Scientist: The surface this antibody Fv covers is a helical face, rich in charged side chains, of an ESAT-6-like protein from Paenibacillus.

Target: MELMAMNLSVSYESLNTKSSEMTKHKDSFDTLIVQAKNTINGLTEAWQSDAQVQYKQRFDELQPTFEKFSQMLDEYAKFLKTSSEHYKSADEAVKRAAQGF

Starting design: VH: EVQLQESGPSLVKPSQTLSLTCSVTGDSVSSERWSWIRKFPGNKLEYMGYISLFGITEYHPSLKSRISITRDTSKNQYYLQLNSVTTEDTATYYCASNLLEVWGAGTTVTVSS VL: DIVLTQSPATLSVTPGDSVSLSCRASQSVLYKLHWYQQKSHESPRLLIKYGTTRASGIPSRFSGSGSGTDFTLSINSVETEDFGMYFCQQSKSWPETFGGGTKLEIK

Folding the sequences together gives this model.
């Protein structure tokens, strides 16, 4: 189908761009979590209420979930990068085959 | 509860391939990231690599040319293959869950003639 | 690679002493620094995750502090079951790396 062939080279460039964007989102997410932890720890130092202590504890319990989300973003970025490289290699192989005629 | 158990040979000759199996219970091998770590004589730990829930692998750069991590969802197992071993590969090998929260008991592998 | 330097290499103490173990990273690992205990003939046991959070089932005498590059594991009133090896590990950047360890031994 010519539509698929026409979009192949654009698709791998787009996938590479989206991979880079996903990496930036992962880095921003990690930074946001650090900032939130610092805010909560600073508040706990200044304000010792039972409610505040409980909210901090619930936030700390979410840390494994935050890490799994960060891993998912990183792995999605790697998936997009690998897919881009696969399509680029296939496009180059087709070009080589055409040149051999 | 998640449990991990390594199995495989305890002695491998130089230049051969080391093959280890990790049997997983209490979770699916296809729903999480699973890892291989080794501990050398002298207490040095090395994160060898992992296989993700998407089947994407990542390997320590020093091992990339000779390591392979694979899985078999029907057996709920994942595997380490390390080619062309030398005596410097003598270590205790551990499988571990995502975030390294749960570790197997470890299996000691000696590479010797 | 991020190098984790643990100090001291060996710490000889009497049960009841309070101790601090250091882990310093060659570059920031943010909060992604973890502590493990390994006793003879056992696999590693997660003690502290993400710099400061005790893992499930870990006694309150263990605590972690620090962020970025400088981290500390503190043991308040060491008990006889605490002797063994202690490792830090970073999960910020691949390859994930471990420190060289601190041996906690009875004086």
């Amino acid at each position: 189908m010519e539509l698929m062939a026409m979009n192949l080279s654009v698709s791998y460039e787009s996938l590479n761009t989206k991979s880079s964007e996903m990496t930036k989102h992962k880095d921003s997410f990690d930074t946001l979590i650090v900032q939130a932890k610092n805010t909560i720890n600073g508040l706990t130092e200044a304000w010792q209420s039972d409610a505040q202590v409980q909210y901090k504890q619930r936030f700390d319990e979410l840390q494994p979930t935050f890490e799994k989300f960060s891993q998912m973003l990183d792995e999605y970025a790697k998936f997009l990068k690998t897919s881009s490289e696969h399509y680029k290699s296939a496009d180059e192989a087709v070009k080589r085959a055409a040149q051999g005629f | 509860e998640v449990q991990l158990q390594e199995s495989g040979p305890s002695l491998v000759k130089p230049s051969q391939t080391l093959s280890l199996t990790c049997s997983v219970t209490g979770d699916s091998v296809s729903s999480e990231r699973w890892s291989w770590i080794r501990k050398f004589p002298g207490n040095k730990l090395e994160y060898m690599g992992y296989i993700s829930l998407f089947g994407i692998t990542e390997y320590h750069p020093s091992l990339k040319s000779r390591i392979s991590i694979t899985r078999d969802t029907s057996k709920n197992q994942y595997y380490l293959q390390l080619n062309s071993v030398t005596t410097e590969d003598t270590a205790t090998y551990y499988c571990a869950s995502n975030l390294l929260e749960v570790w197997g008991a470890g299996t000691t592998v000696t590479v010797s003639s | 690679d991020i190098v984790l330097t643990q100090s001291p290499a060996t710490l000889s103490v009497t049960p009841g002493d309070s101790v601090s173990l250091s882990c310093r990273a060659s570059q920031s690992v943010l909060y992604k620094l973890h502590w493990y205990q390994q006793k003879s003939h056992e696999s590693p046991r997660l003690l502290i995750k993400y710099g400061t959070t005790r893992a499930s089932g870990i006694p309150s005498r263990f605590s972690g502090s620090g962020s970025g590059t400088d981290f500390t594991l503190s043991i308040n009133s060491v008990e006889t079951e605490d002797f063994g090896m202690y490792f830090c590990q970073q999960s910020k950047s691949w390859p994930e790396t471990f420190g060289g360890g601190t041996k906690l031994e009875i004086k």

Colleague: Nothing here is measured: the structures are computed, and each outcome reflects how a prediction rates the interface. Numbering runs sequentially along each chain.

Scientist: What comes of heavy-chain E32D/I56F with light-chain W94F?

Colleague: Heavy-chain Glu32 pairs with target Lys68 and heavy-chain Ile56 rests on target Phe79, while the tryptophan has no stable partner. Predicted affinity rises, making this the current lead. The aspartate keeps the salt bridge, and heavy-chain Phe56 lies across target Glu75 and Lys78. Its ring may cover their aliphatic stems better, though the mutations share the credit.

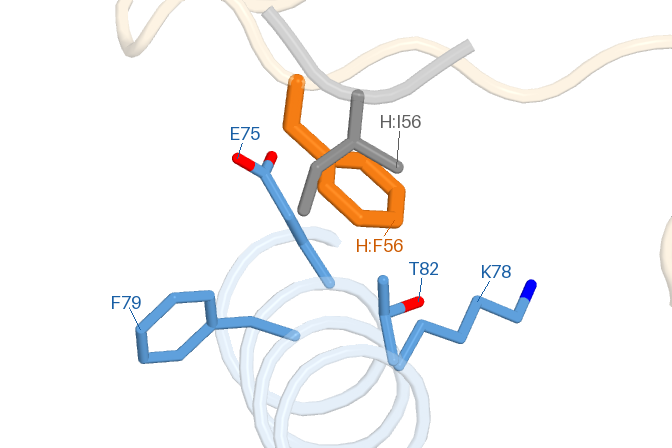
Heavy-chain I56F, old side chain gray and new orange, sits by target Glu75, Lys78 and Phe79 in blue. In every panel, a dashed line is a polar contact in that particular model; the text follows the consensus of the predictions, so the two can differ.

Scientist: And heavy-chain R33S?

Colleague: The arginine lies against target Gln71 and forms a salt bridge with Glu75. The predicted loss is large. Serine only grazes Glu75, probably lacking both the reach and the charge.

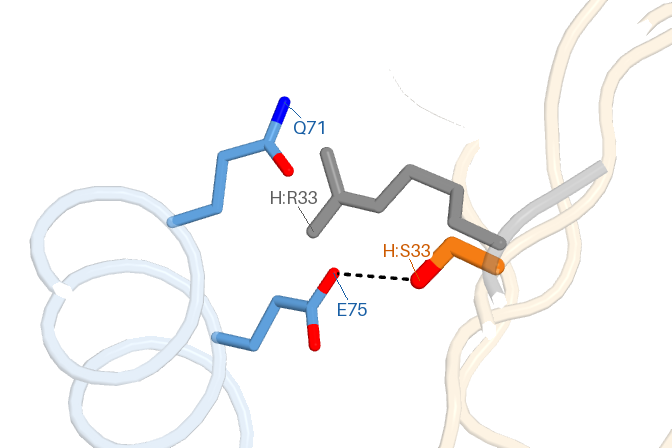
Heavy-chain R33S appears with target Gln71 and Glu75.

Scientist: What about heavy-chain L53F/F54S with light-chain G51A?

Colleague: Only the old phenylalanine has a steady contact, with target Met72. This design is predicted to bind better and becomes the current lead. Heavy-chain Ser54 hydrogen-bonds to target Glu75, and light-chain Thr52 to target Lys37. A hydroxyl plausibly suits that carboxylate, but no mutation is isolated.

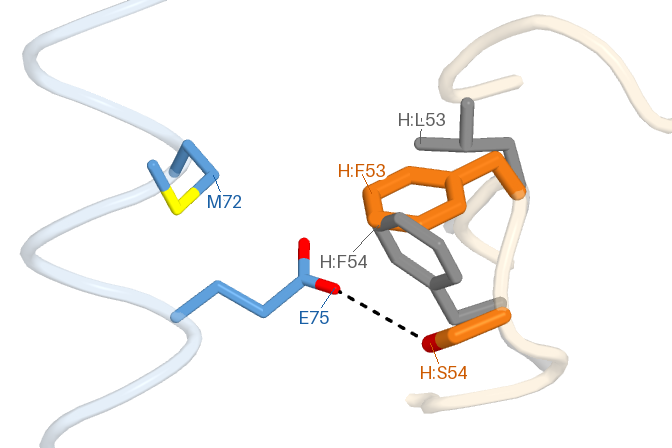
Heavy-chain L53F/F54S is shown with target Met72 and Glu75.

Scientist: Heavy-chain R33V/S54G/F56V?

Colleague: All three old residues touch target Glu75. Predicted affinity falls sharply, and the antibody cannot be placed reliably. Removing a salt bridge, a hydrogen bond and ring packing together may be too much.

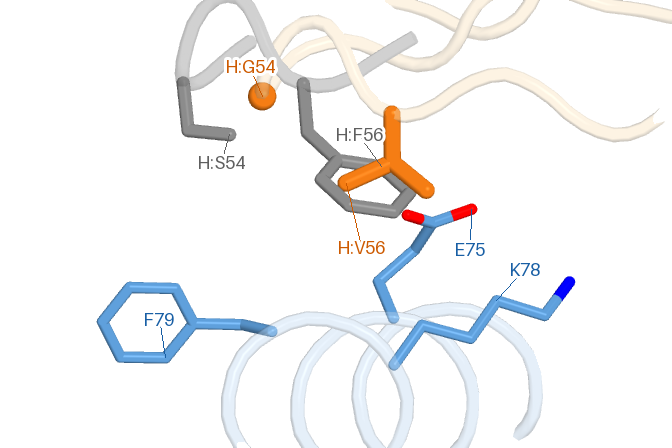
Heavy-chain S54G/F56V appears with target Glu75, Lys78 and Phe79.

Scientist: How does heavy-chain S54F/F56I with light-chain F94W fare?

Colleague: The serine bonds to target Glu75, the heavy-chain ring spans Glu75, Lys78 and Phe79, and the light-chain ring grazes Lys78. Restoring the starting residues is expected to hurt badly. The serine's bond disappears and isoleucine reaches only Lys78, which may explain part of it.

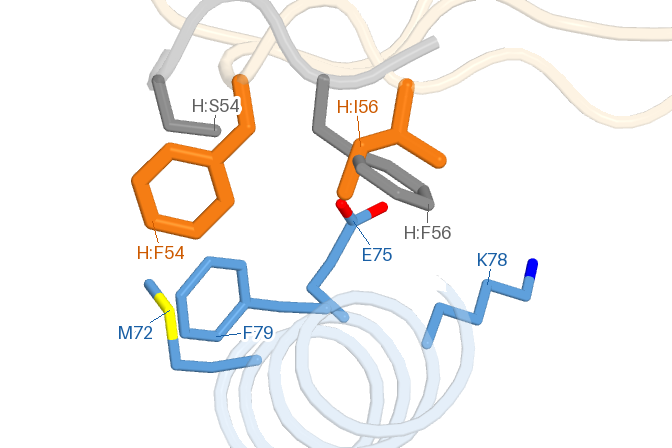
Heavy-chain S54F/F56I is drawn with target Met72, Glu75, Lys78 and Phe79.

Scientist: Heavy-chain R33G/E101V with light-chain Y31D?

Colleague: The arginine holds target Glu75, the glutamate skims target Pro64, and the tyrosine covers target Val34, Lys37 and Asn38. A large predicted loss follows, with no dependable placement, perhaps because both chains give up an anchor.

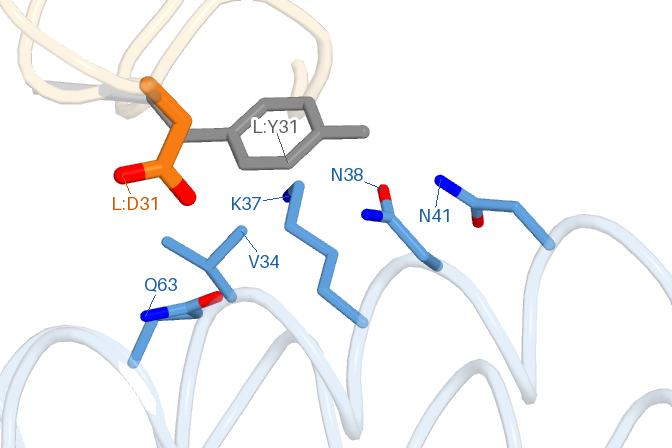
Light-chain Y31D is laid onto the earlier pose near target Val34, Lys37 and Asn38.

Scientist: What does heavy-chain S52K do?

Colleague: The serine hydrogen-bonds to target Glu75. The variant is predicted to bind far worse, even though lysine forms a salt bridge there. Its bulk may disturb a closely fitted site.

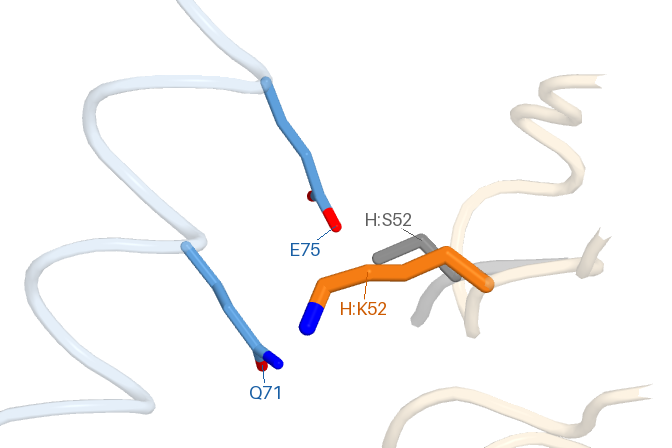
Heavy-chain S52K is shown with target Gln71 and Glu75.

Scientist: And heavy-chain E58Q?

Colleague: The glutamate lies along target Lys78 and pairs with its charge. Predicted affinity falls. Glutamine keeps the packing without the salt bridge, suggesting that the charge matters.

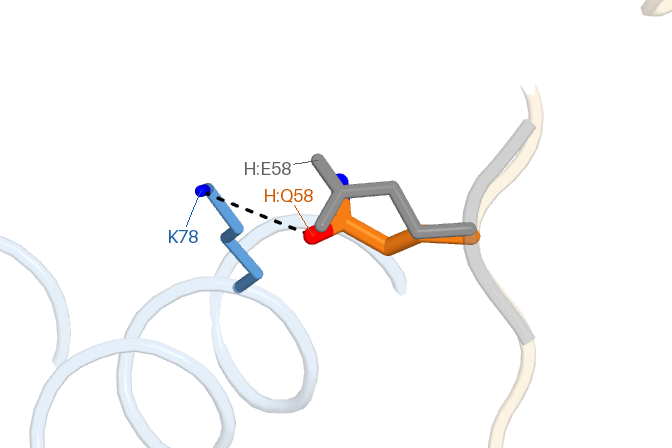
Heavy-chain E58Q appears beside target Lys78.

Scientist: Light-chain Y50E?

Colleague: The tyrosine rests on target Gln63, Pro64 and Glu67. Predicted affinity is about level, so the current lead stays. Glutamate still meets Gln63 and Glu67, and a new backbone hydrogen bond to target Lys37 may offset repulsion from Glu67.

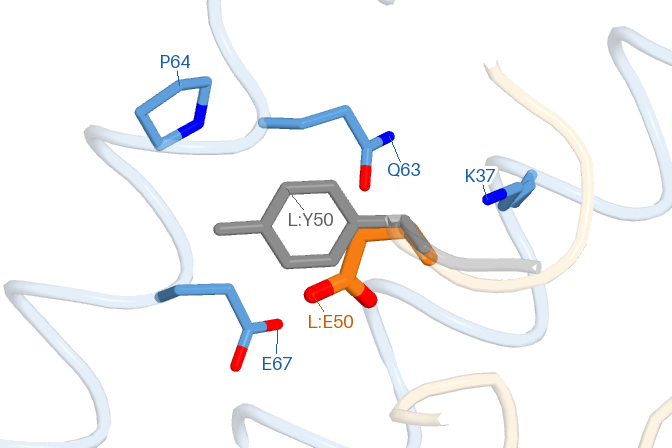
Light-chain Y50E is drawn with target Lys37, Gln63, Pro64 and Glu67.

Scientist: What about light-chain T52D?

Colleague: The threonine hydrogen-bonds to target Lys37. This round brings a predicted gain and is carried forward. Aspartate makes that contact a salt bridge, apparently outweighing the like charge of nearby target Asp60.

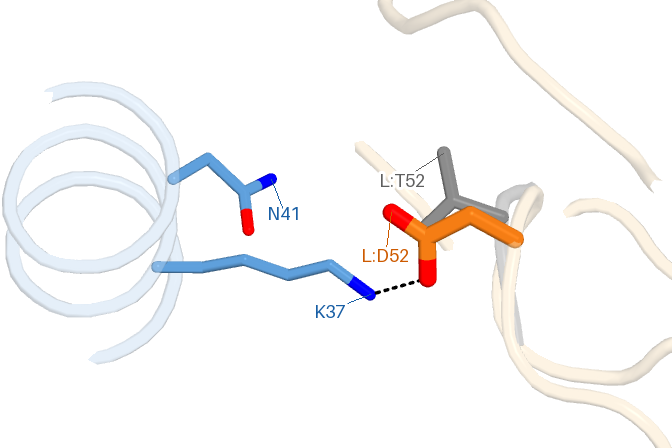
Light-chain T52D appears with target Lys37 and Asn41.

Scientist: Heavy-chain F56Y?

Colleague: The ring covers target Glu75, Lys78 and Phe79. Little change is predicted, and phenylalanine stays. Tyrosine makes the same contacts, so its hydroxyl seems to add nothing.

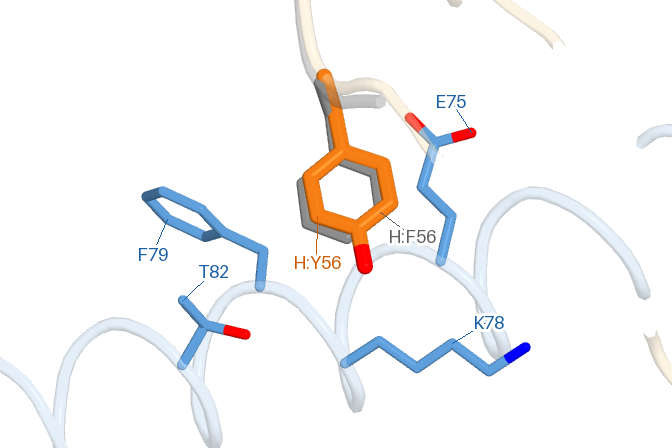
Heavy-chain F56Y is shown with target Glu75, Lys78 and Phe79.

Scientist: How does light-chain Y50D fare?

Colleague: The tyrosine still lies over target Gln63, Pro64 and Glu67. This mutation is expected to hurt. Aspartate brings its charge near Glu67 without the packing that glutamate managed there. Shorter reach may be responsible, though the current lead now also carries an acid at light-chain position 52.

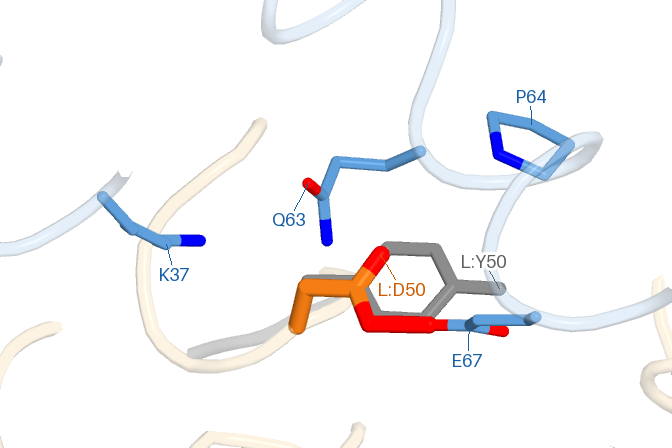
Light-chain Y50D appears with target Lys37, Gln63, Pro64 and Glu67.

Scientist: And light-chain Y31N?

Colleague: The tyrosine covers target Val34, Lys37 and Asn38, hydrogen-bonding to the last. Predicted affinity falls. Asparagine makes only glancing contacts, and light-chain Leu30 loses target Val34, so the ring probably helps seat this loop.

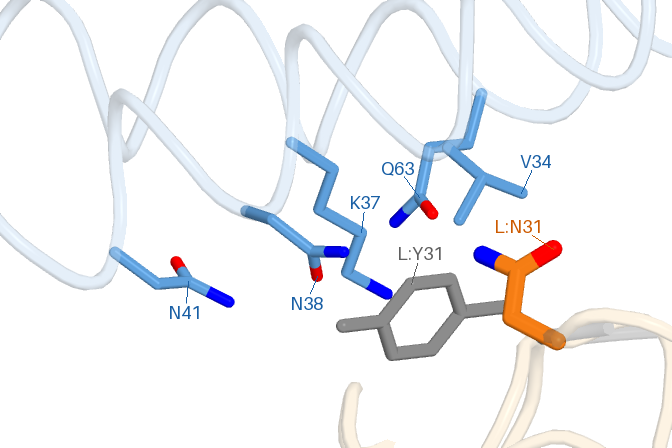
Light-chain Y31N is drawn with target Val34, Lys37 and Asn38.

Scientist: Light-chain Y31W/Y50R/F94Q?

Colleague: The tyrosines cover the patches around target Asn38 and Glu67, and the phenylalanine brushes target Lys78. The result is a large predicted loss. Tryptophan drops the Asn38 bond, and arginine pairs with target Glu67 while light-chain Lys32 loses that pairing. The two bases may compete, but the effects cannot be separated.

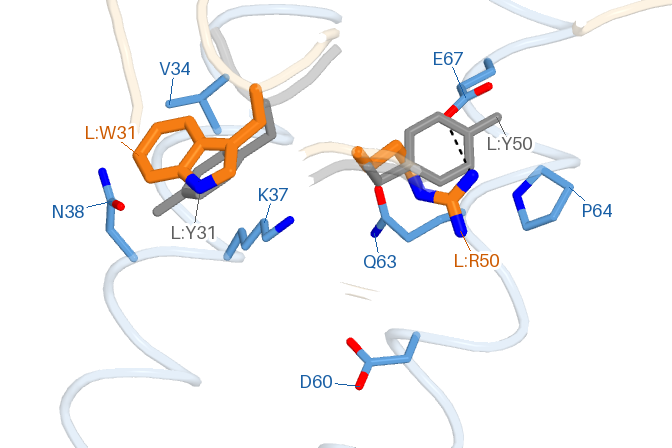
Light-chain Y31W/Y50R is shown with target Val34, Lys37, Asn38 and Glu67.

Scientist: What of heavy-chain L99R/E101L with light-chain Y50F?

Colleague: The leucine sits against target Pro64, Glu67 and Lys68, and the glutamate and tyrosine also reach Pro64. The variant is predicted to bind worse. Arginine keeps only Pro64, while heavy-chain Asp32 and Asn98 lose their bonds to target Lys68 and Gln71. A positive charge near Lys68 could contribute.

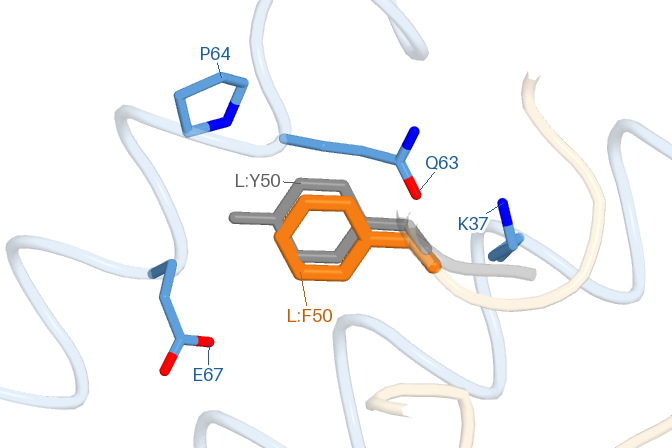
Light-chain Y50F appears with target Lys37, Gln63, Pro64 and Glu67.

Scientist: Heavy-chain Y50F/S52L/F56L?

Colleague: The tyrosine skims target Glu75, the serine bonds to it, and the phenylalanine covers it. Predicted affinity falls steeply. Heavy-chain Leu52 meets that carboxylate without a hydrogen bond, and heavy-chain Leu56 retains only target Phe79. Together they probably leave the acid poorly partnered.

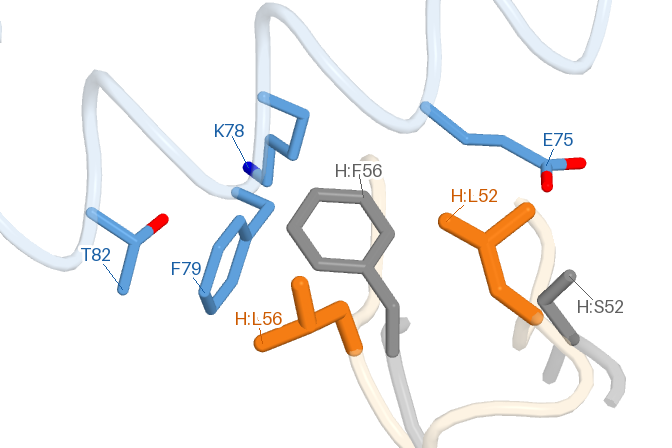
Heavy-chain S52L/F56L is drawn with target Glu75, Lys78 and Phe79.

Scientist: And light-chain L30I?

Colleague: The leucine touches target Val34. Predicted affinity holds about steady, and leucine stays. Isoleucine makes the same contact, so either hydrophobic shape seems adequate.

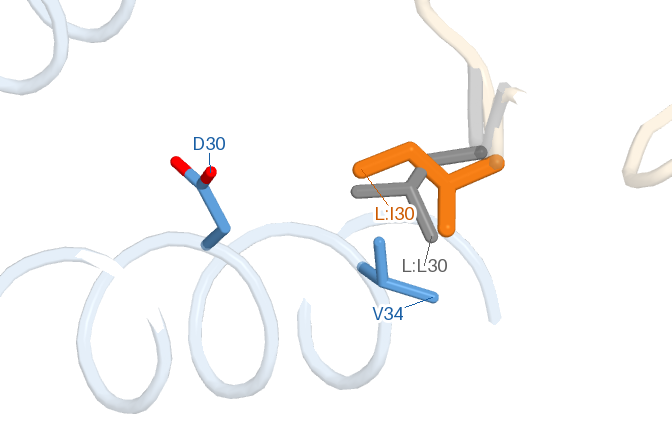
Light-chain L30I appears with target Asp30 and Val34.

Scientist: What about heavy-chain Y50S?

Colleague: The tyrosine only brushes target Glu75. The mutation is expected to hurt. Serine has no lasting target contact, but so small a contact change does not explain the loss.

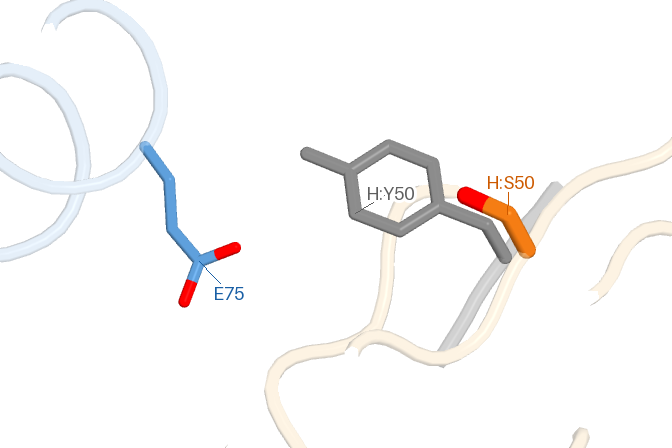
Heavy-chain Y50S is shown with target Glu75.

Scientist: Which design comes out best?

Colleague: The one with heavy-chain E32D/L53F/F54S/I56F and light-chain G51A/T52D/W94F. It is predicted to bind far better than the start, with a confidently modelled interface.

Its sequence: VH: EVQLQESGPSLVKPSQTLSLTCSVTGDSVSSDRWSWIRKFPGNKLEYMGYISFSGFTEYHPSLKSRISITRDTSKNQYYLQLNSVTTEDTATYYCASNLLEVWGAGTTVTVSS VL: DIVLTQSPATLSVTPGDSVSLSCRASQSVLYKLHWYQQKSHESPRLLIKYADTRASGIPSRFSGSGSGTDFTLSINSVETEDFGMYFCQQSKSFPETFGGGTKLEIK

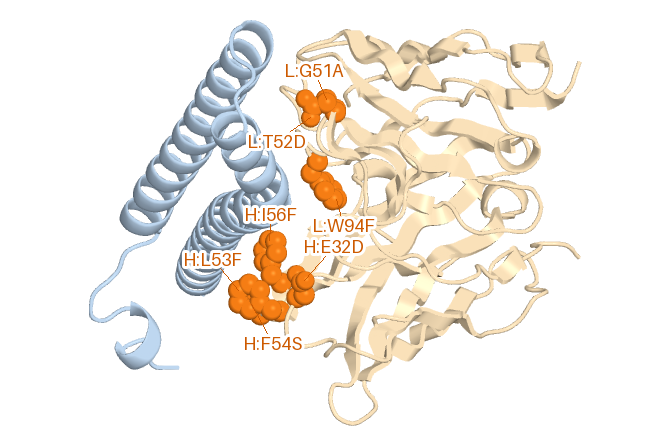
The whole complex shows the target in pale blue, the binder in pale orange and the changed side chains as orange spheres.

Scientist: So what does this target want from a binder?

Colleague: The predictions favor surrounding target Glu75 with heavy-chain Arg33, a small hydrogen-bonding residue like heavy-chain Ser52, and an aromatic ring at heavy-chain position 56. They favor acids facing the target's lysines: heavy-chain Glu58 for Lys78, light-chain Asp52 for Lys37 and, less directly supported, heavy-chain Asp32 for Lys68.

Light-chain Tyr31 and heavy-chain Leu99 supply packing, light-chain Lys32 bridges target Asp30 and Glu67, and heavy-chain Tyr50 is worth keeping despite its faint contact. Light-chain position 30 accepts leucine or isoleucine, while light-chain position 50 seems to need enough length to lie against target Glu67.

The predictions disfavor shrinking the arginine or the aromatic anchors, neutralizing heavy-chain Glu58, and putting bulk at heavy-chain position 52, even when that adds a salt bridge.